Side-chain substitutions in a minibinder for deoxyribose-phosphate aldolase

The target was a bacterial deoxyribose-phosphate aldolase: MRDELAKYIEHTLLLPQAVESDYERLCREALEYEFHGVCVPPSRVRLACSILDGSDVRVVTVVGFPLGFQTTAAKVFEAENALAEGAQELDLVINIGLLKEGLWTAVEQEISSIVRAAERAADSGEESPVIKVIIETCYLTDKEKSTAAQIIHAAGADFVKTSTGFGPQGASVEDVALLHETVRGELRIKAAGGIRTRDHAMALVKAGAVRLGTSRGPDLIK

The starting binder had 64 residues: METDLEKFVRIVREQRAANKALARSQGLKHGLPDEEWRAARRRYYATYRAHGLDPEKFVYIFDD

Predicted structure:
């Protein structure tokens, strides 16, 4: 019997030293526990797609990760390439510095460019790949978090995501609750970074997260 | 009363909806090309100013 939490989990391996067998195990665990998906580096998208072919487990990768300061053109190229290799969902890191400067149009246009790339990649009659935007809440004030979520929604992305997992702090119930209050169900929320216990994961879901990014997926299941 | 951010968000959403409608009327299943998208956005700059928003405040100073 699949645990109710399993459908929220994107089982994640983004460590730079990880090798092929680690991704094979990641995918096998996602199949065994029936997680929503796996999240892998762009260079492992093709491998994950091969292992998961024919299953319902989604392949997620990252764009502009983890610092978000790449140029828009570079992020668009990363997105286009990842989608061509079979990624079904993309976790894009916002340009944090431009957000803190209040350059709303620049932030919106970059996100919109990635959304349009996803729309171009969709076959006729298929839904576009899912776009999630990481804001890295540990560097933002509450006002900046709310502003980012509203811009992300306006640009046509599907999710706001709290954290890369590489910052000084990860997911918090307070941040998920703030984002949920801001978007009121019009934008979905992914929590990530430091989700190590079932109690923490359940609290994030209760606060409004509908996806969880974690490297400890099996540990959360009991 | 609508804040500057709320005005910005509303204008962006209207632009996106209008661009999608235009793409559909032209049979473009995947939306407008980037060049046409940028042209459509420039038409909305007057709209931003009419609502008291300065579009240059929200873009890179060095974009021109």
């Amino acid at each position: 019997m699949r645990d109710e939490l399993a459908k929220y989990i994107e089982h994640t391996l983004l460590l730079p030293q990880a090798v092929e067998s680690d991704y094979e195990r990641l995918c096998r665990e996602a199949l065994e526990y029936e997680f929503h998906g796996v999240c892998v580096p762009p260079s492992r998208v093709r491998l994950a797609c091969s292992i998961l072919d024919g299953s319902d487990v989604r392949v997620v990768t990252v764009v502009g990760f983890p610092l978000g300061f790449q140029t828009t053109a570079a992020k668009v190229f990363e997105a286009e390439n990842a989608l061509a290799e079979g990624a079904q969902e993309l976790d894009l890191v916002i340009n944090i510095g431009l957000l803190k400067e209040g350059l709303w149009t620049a932030v919106e246009q970059e996100i919109s460019s990635i959304v349009r790339a996803a729309e171009r990649a969709a076959d006729s009659g298929e839904e576009s790949p899912v776009i999630k935007v990481i804001i890295e809440t540990c560097y933002l004030t509450d006002k900046e978090k709310s502003t980012a979520a509203q811009i992300i929604h306006a640009a046509g992305a599907d999710f706001v995501k709290t954290s890369t997992g590489f910052g000084p702090q990860g997911a918090s119930v307070e941040d998920v609750a703030l984002l949920h209050e801001t978007v009121r169900g019009e934008l979905r929320i992914k929590a990530a970074g430091g989700i190590r216990t079932r109690d923490h994961a359940m609290a994030l879901v209760k606060a409004g997260a509908v996806r969880l990014g974690t490297s400890r997926g099996p540990d959360l299941i009991k | 009363m609508e804040t500057d951010l709320e005005k910005f968000v509303r204008i962006v959403r209207e632009q996106r909806a209008a661009n999608k409608a235009l793409a559909r009327s032209q049979g473009l299943k995947h939306g407008l090309p980037d060049e046409e998208w940028r042209a459509a956005r420039r038409r909305y700059y007057a709209t931003y100013r009419a609502h008291g928003l300065d579009p240059e405040k929200f873009v890179y100073i060095f974009d021109d």

The site considered here was a mostly helical surface, spanning roughly target L98 to G125 and T147 to G156, with a mix of hydrophobic, polar and charged side chains. Every structure and outcome below was computed, and none was confirmed by experiment. Each candidate was compared with its parent sequence, meaning the best design up to that point.

Candidate 1 carried L5Y in the binder's first helix. The starting binder could not be placed reliably on the target, so L5 had no assignable partners. Once L5Y was introduced, the design became a weaker predicted binder and was set aside. Its placement was also uncertain, leaving the loss unexplained.

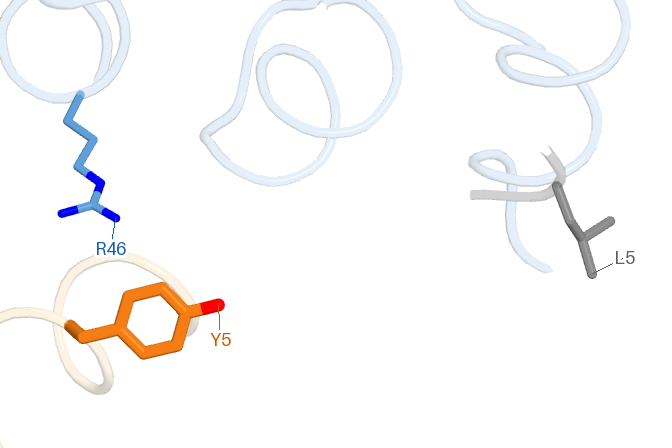
Binder L5Y near target R46, with the old binder laid onto the new pose, the old side chain gray, the new one orange and the target residue blue. Dashes in these pictures mark polar contacts in a single prediction; a bond that most other predictions lack is treated as absent in the text.

Candidate 2 made R41V in the second helix, where the arginine's contacts were likewise unknown. Against the parent sequence, predicted binding was about a tie, and R41 stayed. No dependable pose emerged to show why losing the charge mattered so little.

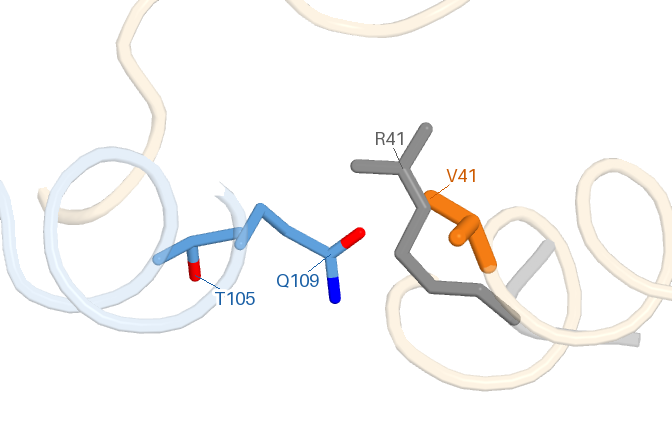
Binder R41V with target T105 and Q109.

Candidate 3 used V9G, removing a first-helix side chain with no established partners. With V9G, the binder was expected to bind less tightly, so valine remained. The pose was still unresolved, though glycine's flexibility may have destabilized the helix.

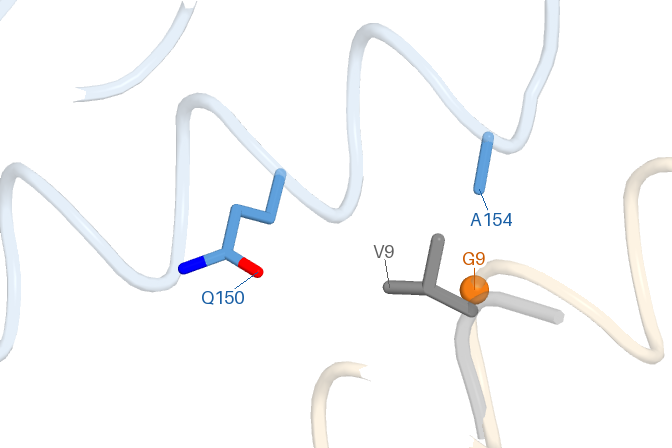
Binder V9G with target Q150 and A154.

Candidate 4 paired F8A and K20G in the first helix, again without known contacts. The prediction for the pair: a worse binder, which was dropped. Lost aromatic bulk or a less stable helix could have been responsible, but there was no trustworthy pose to consult.

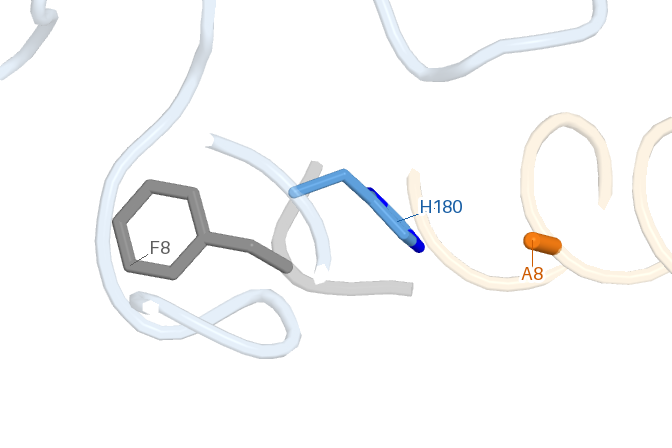
Binder F8A near target H180, with the old binder laid onto the new pose.

Candidate 5 combined H30Y and Y60I, at loop positions whose partners were undetermined. For binding to the target, the pair was modelled as unfavorable and was not kept. The binder still had no settled position, so contacts offered no explanation.

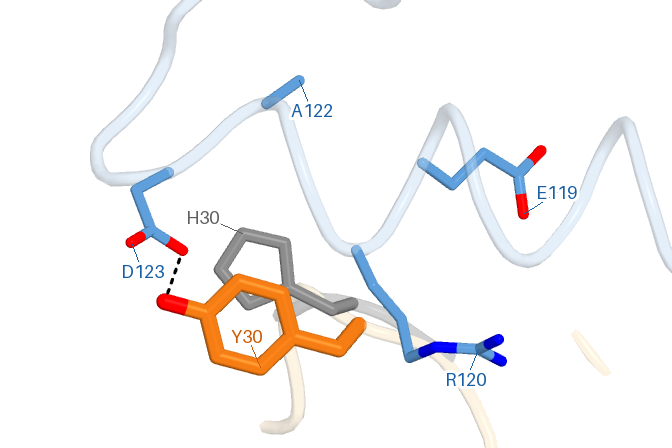
Binder H30Y with target E119, R120, A122 and D123.

Candidate 6 reversed a second-helix charge with D34K and shortened a loop residue with V59A. Neither original residue had defined contacts. By the model's reckoning, this variant was a weaker binder than the parent sequence, which stayed in place. Its pose was unreliable too, and neither substitution could be blamed alone.

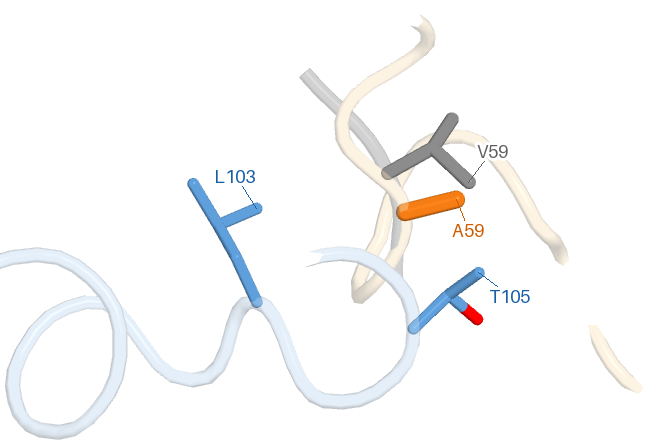
Binder V59A with target L103 and T105.

Candidate 7 carried D54F, replacing a loop aspartate that had no identifiable partner. With this substitution in place, the design became a tighter predicted binder and the new parent sequence. F54 made no consistent contact with the target, so any benefit may have been indirect, perhaps through the shape of the loop.

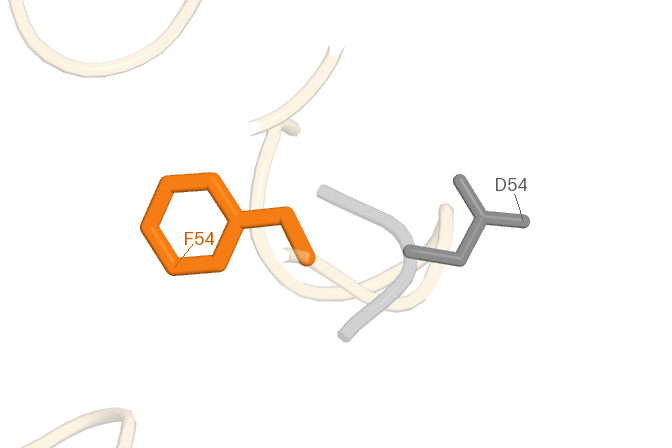
Binder D54F, with no target residue close enough to be drawn.

Candidate 8 made Y48L in the second helix, where the tyrosine had no lasting contact with the target. In predicted binding, the advantage went to the variant by a large margin, and it was carried forward. L48 rested against target T105. Binder R16, H30 and R41 gained contacts with target G156, A122 and Q109, respectively, while binder V9 left target A154 and binder F58 left target W104. Such scattered changes suggested that the smaller side chain let the whole binder sit differently.

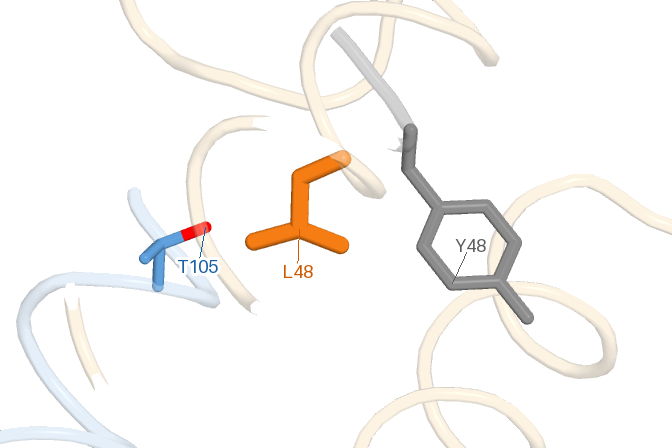
Binder Y48L with target T105, the old binder laid onto the new pose.

Candidate 9 combined R16G and K20A in the first helix. Binder R16 had formed a salt bridge with target E119, hydrogen bonded to the A155 backbone and lain against A155 and G156, whereas binder K20 had no regular partner. With both substitutions, the binder was expected to bind far less tightly, and the pair was rejected. Neither new residue engaged the target, and contacts shifted as far away as the binder's C-terminal loop. Losing the arginine's interactions was the likeliest cause, although it was not tested alone.

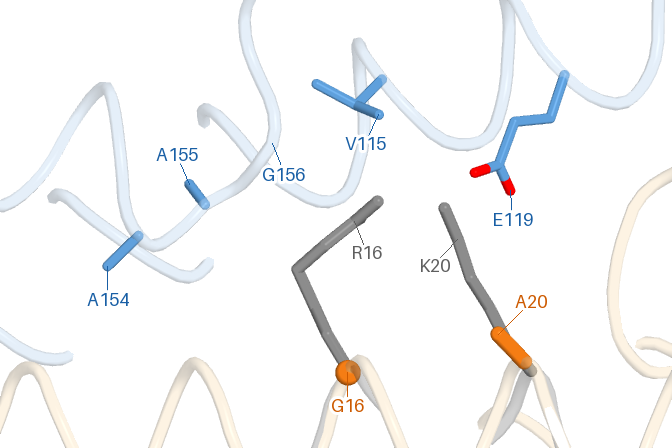
Binder R16G and K20A with target V115, E119, A154, A155 and G156.

Candidate 10 paired V12A and H30G. Binder V12, in the first helix, had touched target E108 and A154, and loop residue H30 had touched target A122. The computed result: essentially no change in binding, so the parent sequence stood. Both smaller residues only grazed the target, and binder R16 lost its packing against target A155. Binder R13 gained a contact with target H153, which may have compensated.

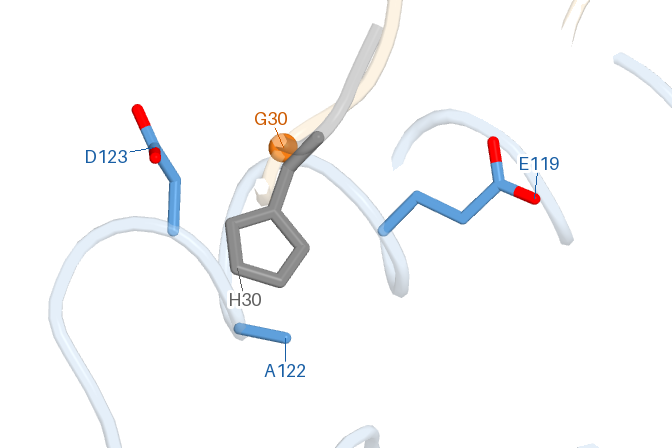
Binder H30G with target E119, A122 and D123.

Candidate 11 made P55S and F58Y in the C-terminal loop, where the proline had leaned on target T105 and the phenylalanine on target L103. The pair was predicted to be favorable for binding, and both were kept. Y58 reached target L98 as well as L103, while S55 only brushed the surface. Binder K57 settled against target L103 and binder V59 against target T105 and A106, while binder R41, L48 and I61 lost contacts. The loop may have fitted this largely hydrophobic patch better, through release of the proline's constraint, the tyrosine's longer reach, or both.

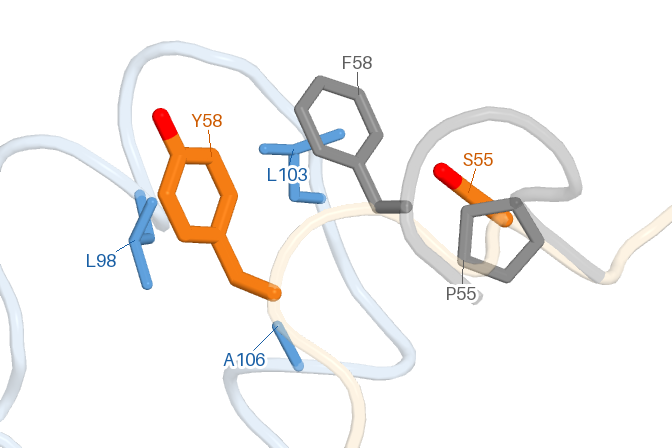
Binder F58Y and P55S with target L98, L103 and A106, the old binder laid onto the new pose.

Candidate 12 used Y58W, enlarging the loop residue that spanned target L98 and L103. The model judged this variant a weaker binder than the parent sequence, so tyrosine stayed. W58 kept target L98 but lost L103, suggesting that the bulkier ring could not sit against both leucines.

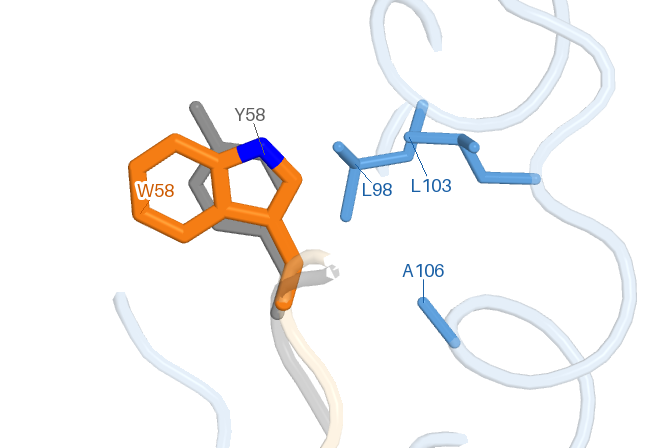
Binder Y58W with target L98, L103 and A106.

Candidate 13 combined D4A and L5F in the first helix. Both old residues had contacted target W104, and the leucine also met target T147. Once these were introduced, the design became neither a tighter nor a weaker predicted binder, and it was not adopted. F5 added target Q150 and I151, but A4 hardly reached target W104 and binder V9 lost target Q150. The gains and losses may have cancelled.

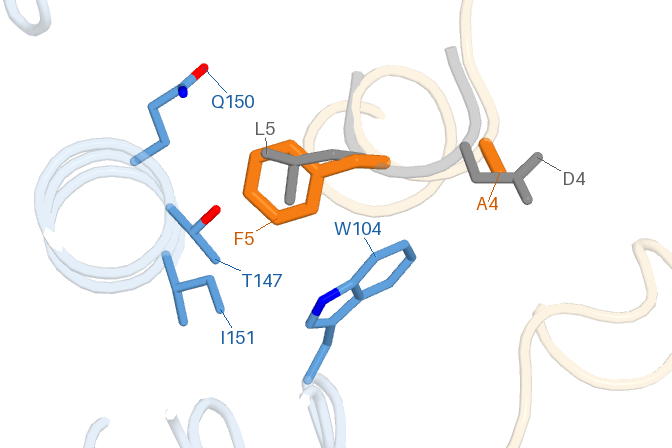
Binder L5F and D4A with target W104, T147, Q150 and I151.

Candidate 14 paired H30N and Y44L. Binder H30 had rested on target A122 from its loop, and binder Y44, in the second helix, had both packed against and hydrogen bonded to target E108. Predicted binding favored the variant, which became the parent sequence. N30 hydrogen bonded to the target backbone at E119 and A122, while L44 only skimmed target E108. Binder R41 gained a hydrogen bond to target S112, and binder R13 lost one to target H153. A small amide plausibly suited the exposed backbone at the end of the target helix, but the credit could not be divided between the substitutions.

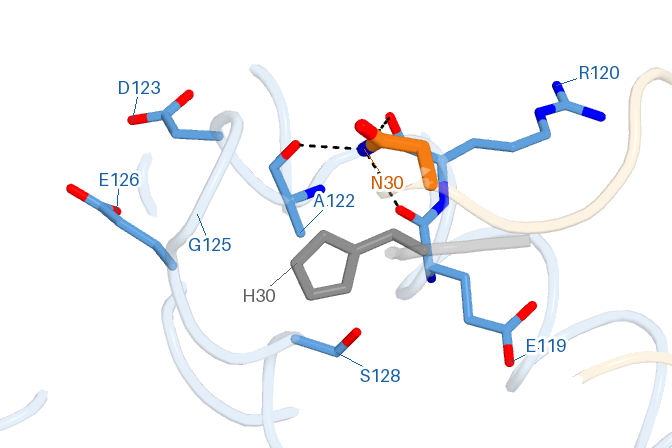
Binder H30N with nearby target residues, including E119, R120, A122 and D123.

Candidate 15 made Y45Q and S55N. Binder Y45, in the second helix, had lain against target T105 and hydrogen bonded to Q109, while loop residue S55 lightly touched target L103 and T105. With this pair, the binder was expected to bind about as tightly, and the parent sequence was retained. Q45 kept only a slight contact with target Q109, but the N55 backbone hydrogen bonded to target T105, possibly offsetting the lost ring.

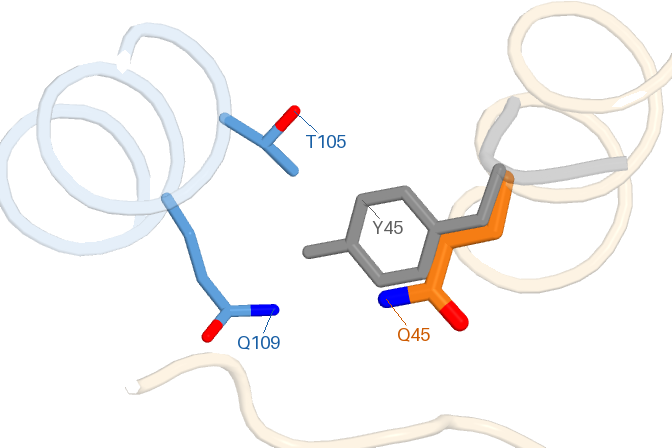
Binder Y45Q with target T105 and Q109.

Candidate 16 combined N30V and L32D in the loop between the helices. Binder N30 had hydrogen bonded to the backbone of target E119 and A122, and the binder's L32 backbone to target R116. The modelled outcome: a worse binder, which was discarded. Neither new residue held a contact, and binder R16 slipped off target A155. Valine's side chain cannot hydrogen bond, and aspartate may have reshaped the loop, so either could have contributed.

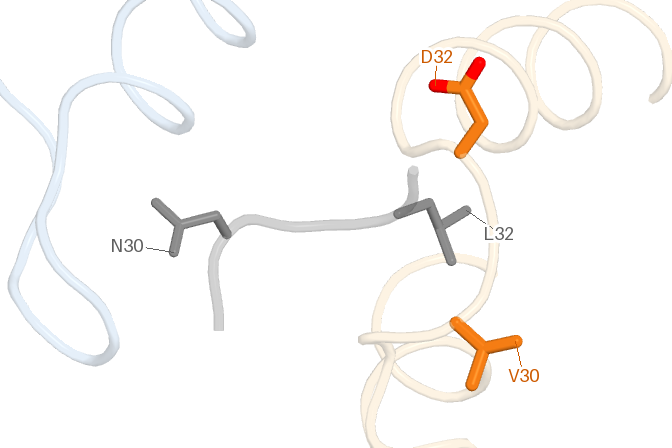
Binder N30V and L32D, with the old binder laid onto the new pose and no target residue close enough to be drawn.

The best design overall was candidate 14, carrying H30N, Y44L, Y48L, D54F, P55S and F58Y. It had a confidently modelled interface and was predicted to bind far better than the start.

Its sequence was: METDLEKFVRIVREQRAANKALARSQGLKNGLPDEEWRAARRRLYATLRAHGLFSEKYVYIFDD

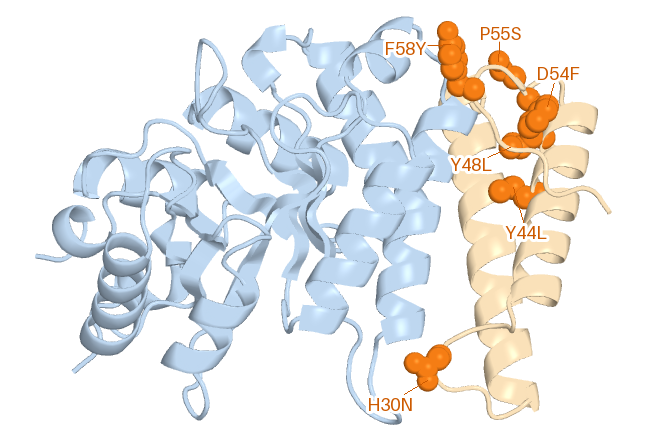
The whole final complex, with the target pale blue, the binder pale orange and the side chains that differ from the start shown as orange spheres.

Taken together, the predictions favored a first helix that covered target W104 with binder L5 and F8, and target A154 with binder V9, V12 and R13. They also appeared to favor a long arginine at binder position 16, beside target A155 and G156. In the final model, the second helix supplied complementary charges and rings: binder D34 paired with target R116 and R120, binder R41 paired with target E108, binder W37 lay on target R116, and binder Y45 met target T105 and Q109. Most of these roles were read from the structure without being tested singly.

Elsewhere on the binder, the predictions favored leucine over tyrosine at 48 and phenylalanine over aspartate at 54. Within paired substitutions, they favored a small hydrogen-bonding amide at 30 alongside leucine at 44, and serine at 55 alongside a tyrosine at 58 that spanned target L98 and L103. They argued against glycine at first-helix position 9, tryptophan at 58, and combinations that stripped the side chains of binder F8 or R16 or broke the hydrogen bonds of the loop at 30 and 32.